The target is a universal stress protein from an Actinomycetes bacterium.

Target sequence: MTTTLETGKRGTVSEIIVGIDGSKSSIEAASWAYAEAALRGSDLRLLCVFQSPAVWLGMGEALGSVSSATVSGEELTNYATETIESVLATITQKLNVNVIKDAQQGHPGDVLVNRSRDADLLVLGSKGHSDVGSILVGSVVMHCVHHASCPVVVIPHHKK

Starting binder sequence: HNEIDYSPYLGQMRRYGENMYYVIYDDDGNVYLVVFRGEEPIAIYIAKDRRTIEELLEEVKAR

Predicted starting complex, target first:
């Protein structure tokens, strides 16, 4: 194998990103993306996006002086990382895939779209499907469909 | 509107192996590749141009 250490120009390192929220549909999407990464020889990025502490504490504002300072960014990152690890634990196939665990704070659609600039595929789960001719998706999925810089793959949710 | 509607195109499906597929072009400039196993959709690829979807289709067919 010839190794080239040329800075500023990378080889064709390809990466698949899958959006993770811990739901069954995101588990199904992650399983599909893991198999796809193996087929392509791609890295797999498990990306969990969590929202700001202020969104979490909206109910606290109704109750008075509770502030976003009571939930640290470290605590949110830990929860997101645990979510990623729980999803990864459901994947029982043993394929040679480099897996990257990525927890990011922000609006899920915007974070996913921004990351799609460096990815070959963005994989997302559905909300459900009809028996004939359509599939229900969340607003994050539709945002990515409209704005992502790479192809989006929607994985249908197999029954409730 | 949070629905991807592929029903108008079901009659255009093509088979290879255990899978069937079709390609859809919508008015918003999206191109879809819908892959089925039996009667269950298993993946919907969405891109902004036909060439991208045609390359993805060739990859799916090679499996």
């Amino acid at each position: 194998m010839t190794t080239t250490l040329e800075t500023g120009k990378r080889g064709t390192v390809s990466e698949i990103i899958v959006g993770i929220d811990g739901s069954k549909s995101s588990i199904e999407a992650a399983s599909w993306a893991y198999a796809e990464a193996a087929l392509r020889g791609s890295d797999l990025r498990l990306l969990c996006v969590f929202q700001s502490p202020a969104v979490w504490l909206g109910m606290g504002e109704a109750l008075g002086s509770v502030s976003s300072a009571t939930v640290s960014g470290e605590e949110l990152t830990n929860y997101a990382t645990e979510t990623i690890e729980s999803v990864l634990a459901t994947i029982t196939q043993k394929l040679n895939v480099n897996v990257i665990k990525d927890a990011q704070q922000g609006h899920p659609g915007d974070v996913l779209v921004n990351r799609s600039r460096d990815a070959d595929l963005l994989v997302l789960g559905s909300k459900g499907h009809s028996d004939v001719g359509s599939i229900l998706v969340g607003s994050v999925v539709m945002h990515c469909v409209h704005h992502a810089s790479c192809p989006v793959v929607v994985i249908p949710h197999h029954k409730k | 509107h949070n629905e991807i509607d592929y029903s108008p195109y079901l009659g255009q499906m093509r088979r290879y192996g255990e899978n069937m597929y079709y390609v859809i072009y919508d008015d918003d400039g999206n191109v879809y590749l819908v892959v089925f196993r039996g009667e269950e959709p298993i993946a919907i690829y969405i891109a902004k141009d036909r060439r991208t979807i045609e390359e993805l289709l060739e990859e799916v067919k090679a499996r």

All structures and binding effects described here are computed, not measured.

Versus the starting binder, the candidate with E3R and Y6F is predicted to bind better. In the binder's first strand, R3 still touches target S134 but gives up the glutamate's hydrogen bond to it and the contact with L136. In the following loop, F6 keeps its backbone hydrogen bond to target G133 and additionally reaches I135, a plausible partner for a nonpolar ring. Neither mutation can be credited alone, and both pass into the current lead.

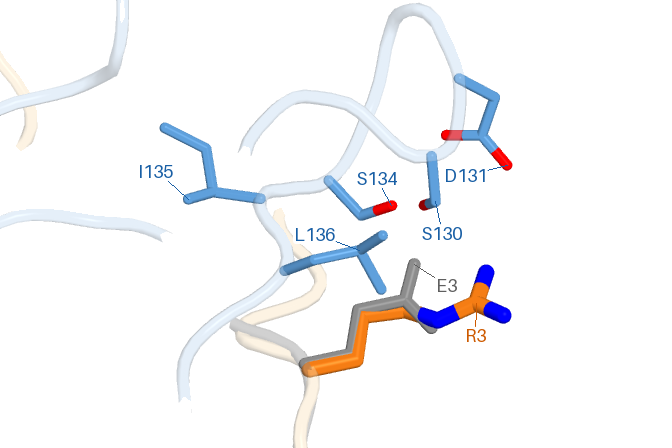
E3R beside target S134 and L136, with the old side chain gray, the new one orange and target residues blue. Dashes in these pictures mark polar contacts in a single prediction; a bond that most other predictions lack is treated as absent in the text.

For the binder carrying N2Y and D27E, predicted association is on par with the current lead, which is retained. Y2, in the first strand, keeps the backbone hydrogen bond to target V137 and extends over G138, S139 and M142, without evident benefit. Binder position 27 has no stable target contact with either acid.

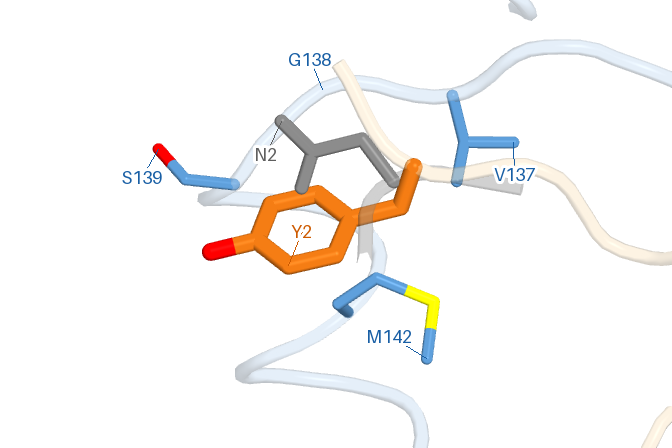
N2Y near target V137, G138, S139 and M142.

Introduced together, F6D and I44T severely compromise the predicted affinity. In the current lead, F6 and the fifth-strand residue I44 both touch target I135, and I44 pairs with the backbone of V154. The candidate cannot be placed reliably, so its contacts are unknown, but polar groups may be poorly suited to this hydrophobic site.

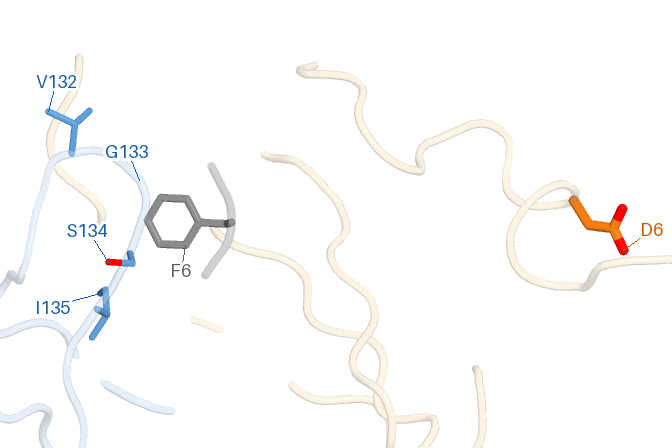
F6D overlaid on the earlier design's pose, near target G133, S134 and I135.

Versus the current lead, F6H with R63K is predicted to bind worse. H6 lacks the phenylalanine's steady contacts with target G133, S134 and I135. At the binder's C-terminus, K63 preserves the salt bridge to target E36 and the contact with L39, so the loosened loop is the likelier cause.

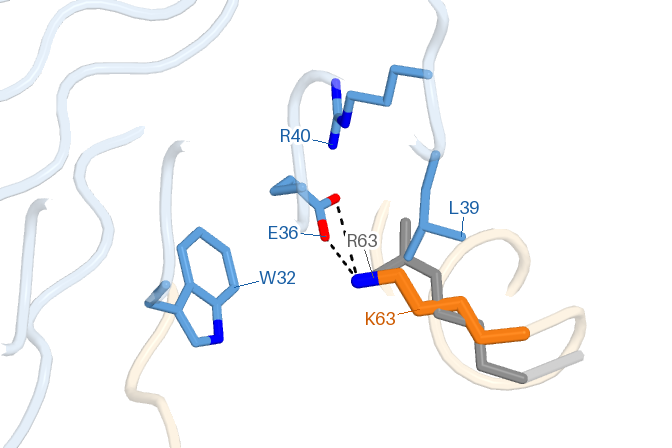
R63K near target E36, L39 and R40.

With S7D and I44L, predicted association is strongly disfavored, and no reliable binding arrangement emerges. In the current lead, the loop residue S7 hydrogen-bonds through its backbone to target G133, while I44 rests against I135. A charge in the loop or leucine's different branching could be responsible, but the pair cannot be separated.

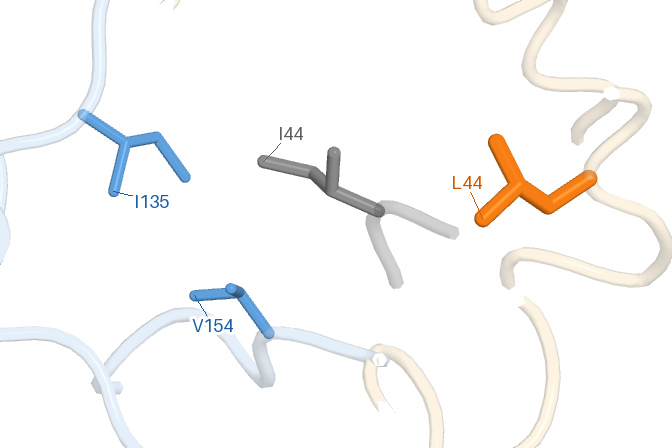
I44L overlaid on the earlier design's pose, near target I135 and V154.

Introduced together, N2Y and D26E greatly improve the predicted affinity, and this candidate becomes the current lead. Y2 again adds target G138, S139 and M142 to the asparagine's backbone bond with V137. Binder position 26, in the third strand, has no stable target contact before or after. The same tyrosine contacts brought no gain alongside D27E, so they do not explain the size of this change.

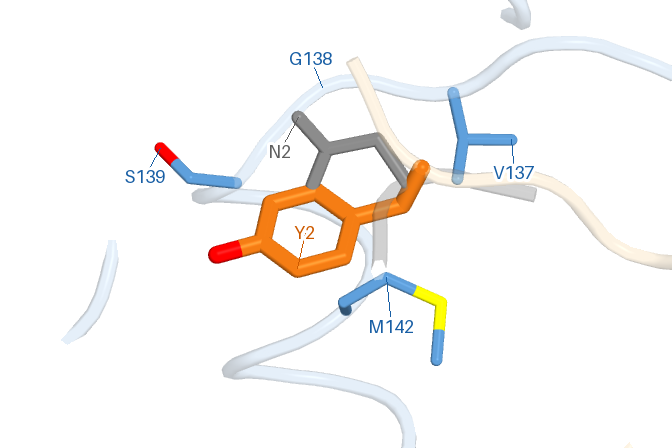
N2Y beside target V137, G138, S139 and M142.

Versus this new lead, I42Q with A43Q is predicted to bind equally well. In the fifth strand, position 42 only grazes target I155 and P156 with either residue. Q43 extends the alanine's contact with target W32 to V153 and I155, suggesting spare room that need not be filled.

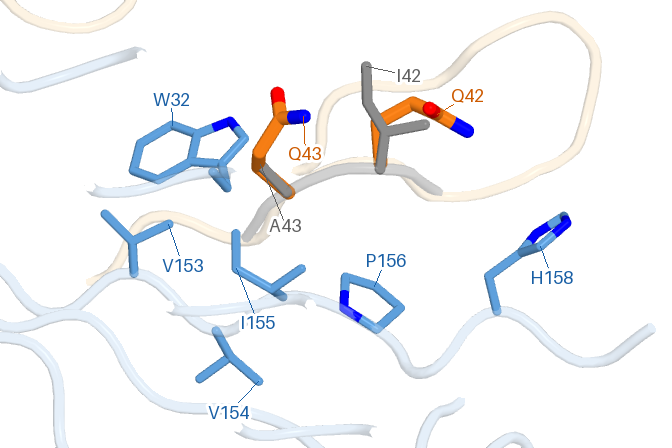
A43Q and I42Q near target W32, V153, I155 and P156.

For the binder carrying H1W and F6L, computed association matches the current lead. The N-terminal tryptophan keeps target L136 but loses K127. L6 loses target S134, and nearby binder residues also shed contacts, yet the backbone bond to G133 survives. An aromatic ring at position 6 thus appears dispensable.

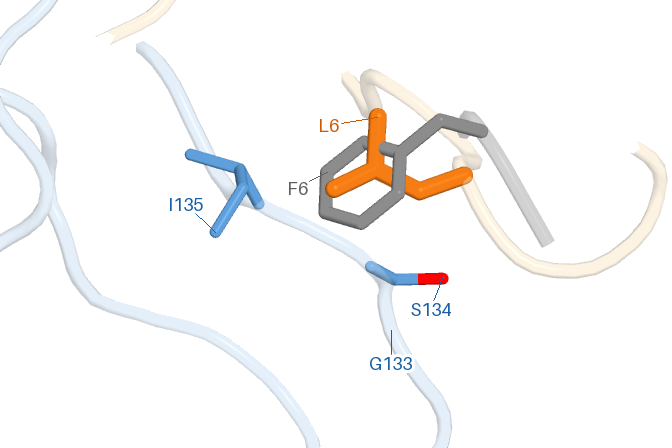
F6L near target G133, S134 and I135.

With Y2L and R63K, the predicted affinity is conserved. L2 trades target G138 for V137 while retaining S139, M142 and the backbone bond, so an aliphatic group seems to serve here too. K63 again keeps the salt bridge to target E36, which strengthens the suspicion that F6H caused the earlier decline.

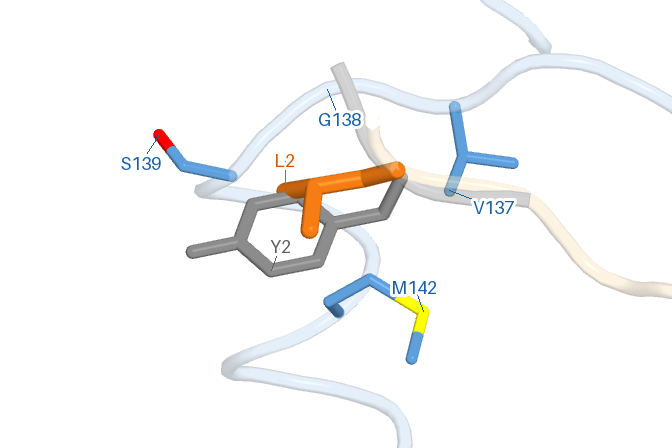
Y2L near target V137, S139 and M142.

Versus the current lead, R3Q with A43S is expected to bind equally well. Q3 lies against target L136 as the arginine does, suggesting that the positive charge is unnecessary. S43 only skims target W32 and the V153–P156 stretch, where alanine sits firmly against W32, at no apparent cost.

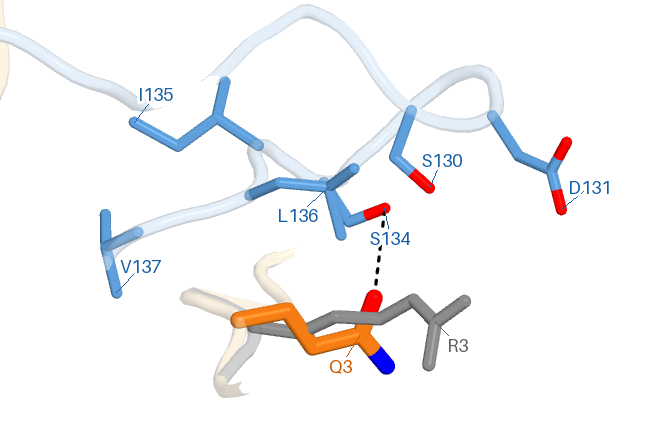
R3Q near target S134, L136 and V137.

For the binder carrying S7R and N30F, predicted association is on par with the current lead. R7 preserves the backbone bond to target G133, which requires no serine hydroxyl. In the fourth strand, F30 turns a marginal approach to target V145 and H146 into firm contact, without a net gain.

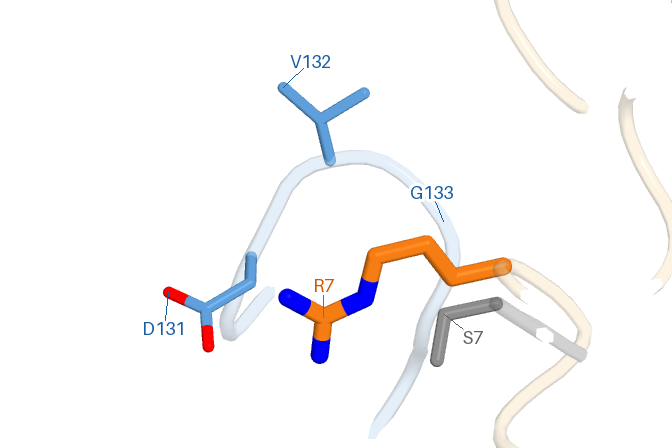
S7R near target D131, V132 and G133.

Introduced together, I44Y and K48Q leave the modelled affinity unchanged. Y44 retains target I135 and the backbone pairing with V154, and also reaches P156, which binder P41 no longer touches. The loop residue Q48, like lysine, hydrogen-bonds to the backbone of target H146. Size alone therefore seems unlikely to explain the result with I44L.

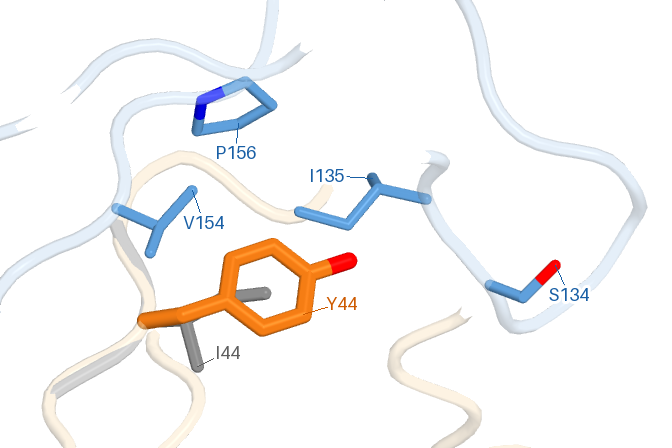
I44Y near target I135, V154 and P156.

Versus the current lead, Y32R with R63E is predicted to bind just as well. Binder position 32, in the fourth strand, remains at the fringe of target V145. E63 keeps target L39 but replaces the salt bridge to E36 with a like-charge encounter, while arginine's similar encounter with R40 disappears. These terminal charges appear to matter little overall.

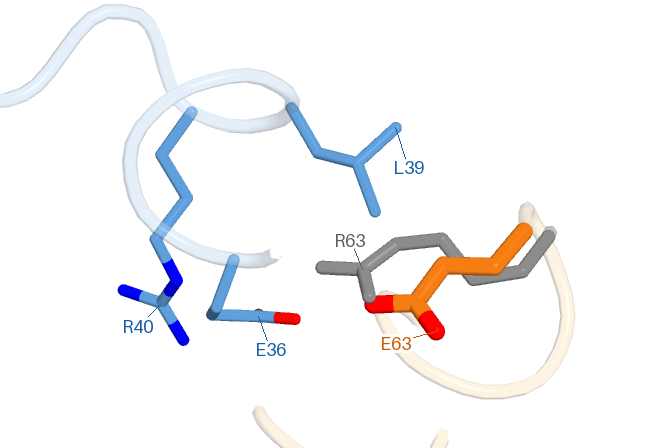
R63E near target E36, L39 and R40.

With N30R and A47M, computed association is level with the current lead. R30 closes on target V145 and H146, hydrogen-bonding to the latter, and the fifth-strand M47 adds C150 to the alanine's contact with P151. Binder K48, however, loses its bond to the H146 backbone, which may offset these additions.

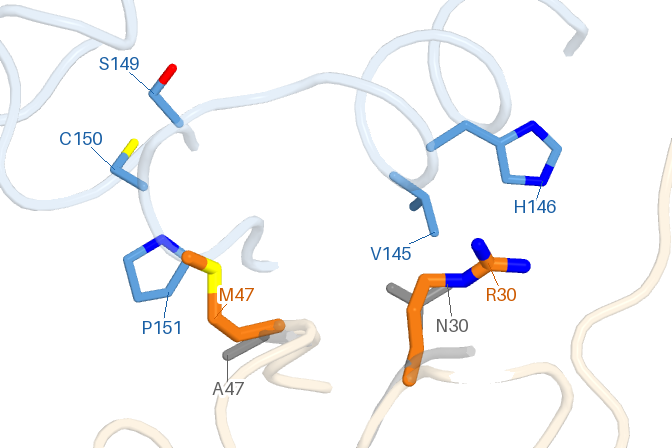
N30R and A47M near target V145, H146, C150 and P151.

Introducing F6P and A43V conserves the predicted affinity. Binder positions 6 and 7 both lose their backbone bonds to target G133, and P6 merely brushes I135. V43 adds target I155 to W32, and nearby binder residues gain contacts that may compensate. The G133 bonds are apparently not essential in this background.

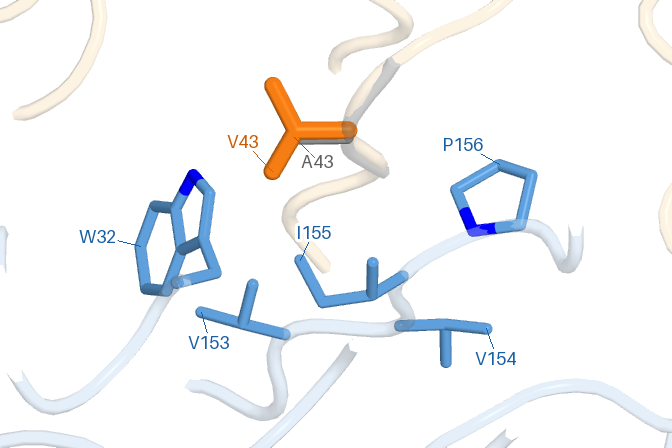
A43V near target W32 and I155.

Versus the current lead, R3Y with D5S is predicted to bind equally well. Y3 keeps target L136 and reaches S130, whereas S5, also in the first strand, largely withdraws from S134. Either both changes are minor or they cancel.

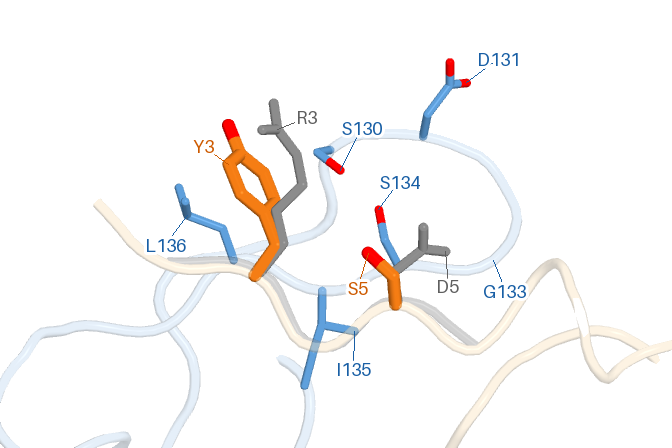
R3Y and D5S near target S130, S134 and L136.

For the binder carrying F6Y and I44V, predicted association is comparable to the current lead. The restored Y6 keeps target G133 and S134 and touches I135, which the shorter V44 releases while still pairing with V154. Valine resembles threonine in shape, so the result with F6D and I44T may reflect polarity more than lost bulk.

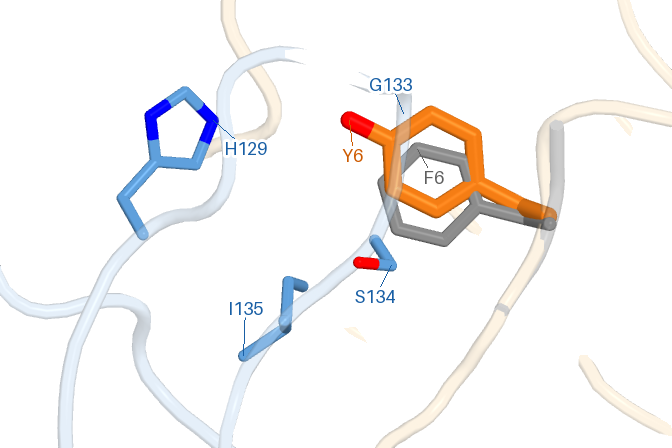
F6Y near target G133, S134 and I135.

With S7A and K48Y, the expected affinity is conserved. A7 maintains the backbone bond to target G133, and Y48 still hydrogen-bonds to the backbone of H146. Neither interaction seems to demand the original side chain.

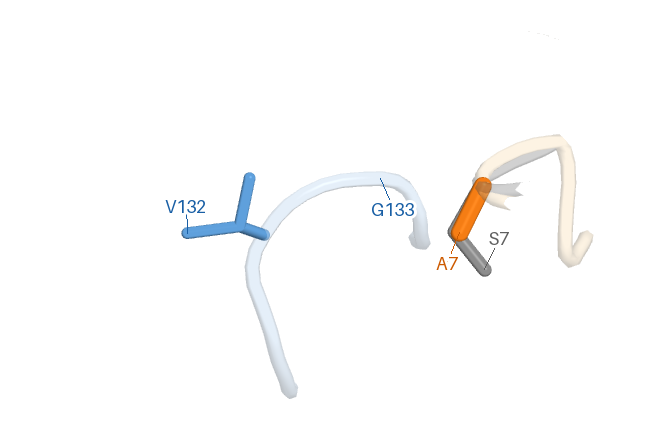
S7A near target V132 and G133.

The best design overall carries N2Y, E3R, Y6F and D26E. It is predicted to bind far better than the starting binder, with a confidently modelled interface.

Final binder sequence: HYRIDFSPYLGQMRRYGENMYYVIYEDDGNVYLVVFRGEEPIAIYIAKDRRTIEELLEEVKAR

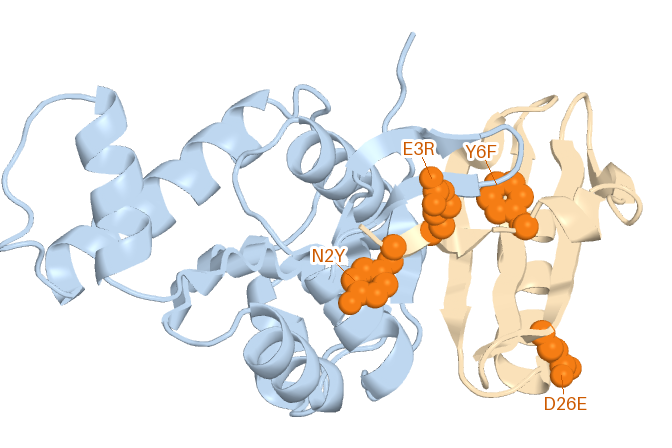
The final complex, with the target pale blue, the binder pale orange and side chains that differ from the start as orange spheres.

The predictions favor a binder that pairs backbone to backbone with two target strands: positions 2 and 4 with V137 and I135, and positions 44 and 46 with V154 and V152. Nonpolar contacts accompany this pairing, with I4 and I44 against target I135, Y45 against W32 and V153, and I46 against V145, although positions 4, 45 and 46 remain untested. Position 2 accommodates tyrosine or leucine over target M142, position 6 phenylalanine, tyrosine, leucine or proline, and position 44 isoleucine, valine or tyrosine. Glutamate at 26 is worth retaining with Y2, though its role is unexplained.

Binder positions 3, 30, 43, 48 and 63 accept varied chemistry, and extra contacts there bring no predicted gain over the final design. The mutations to avoid lie around target G133 and I135: aspartate or histidine at 6, aspartate at 7, and threonine or leucine at 44, each seen only as part of a disfavored pair.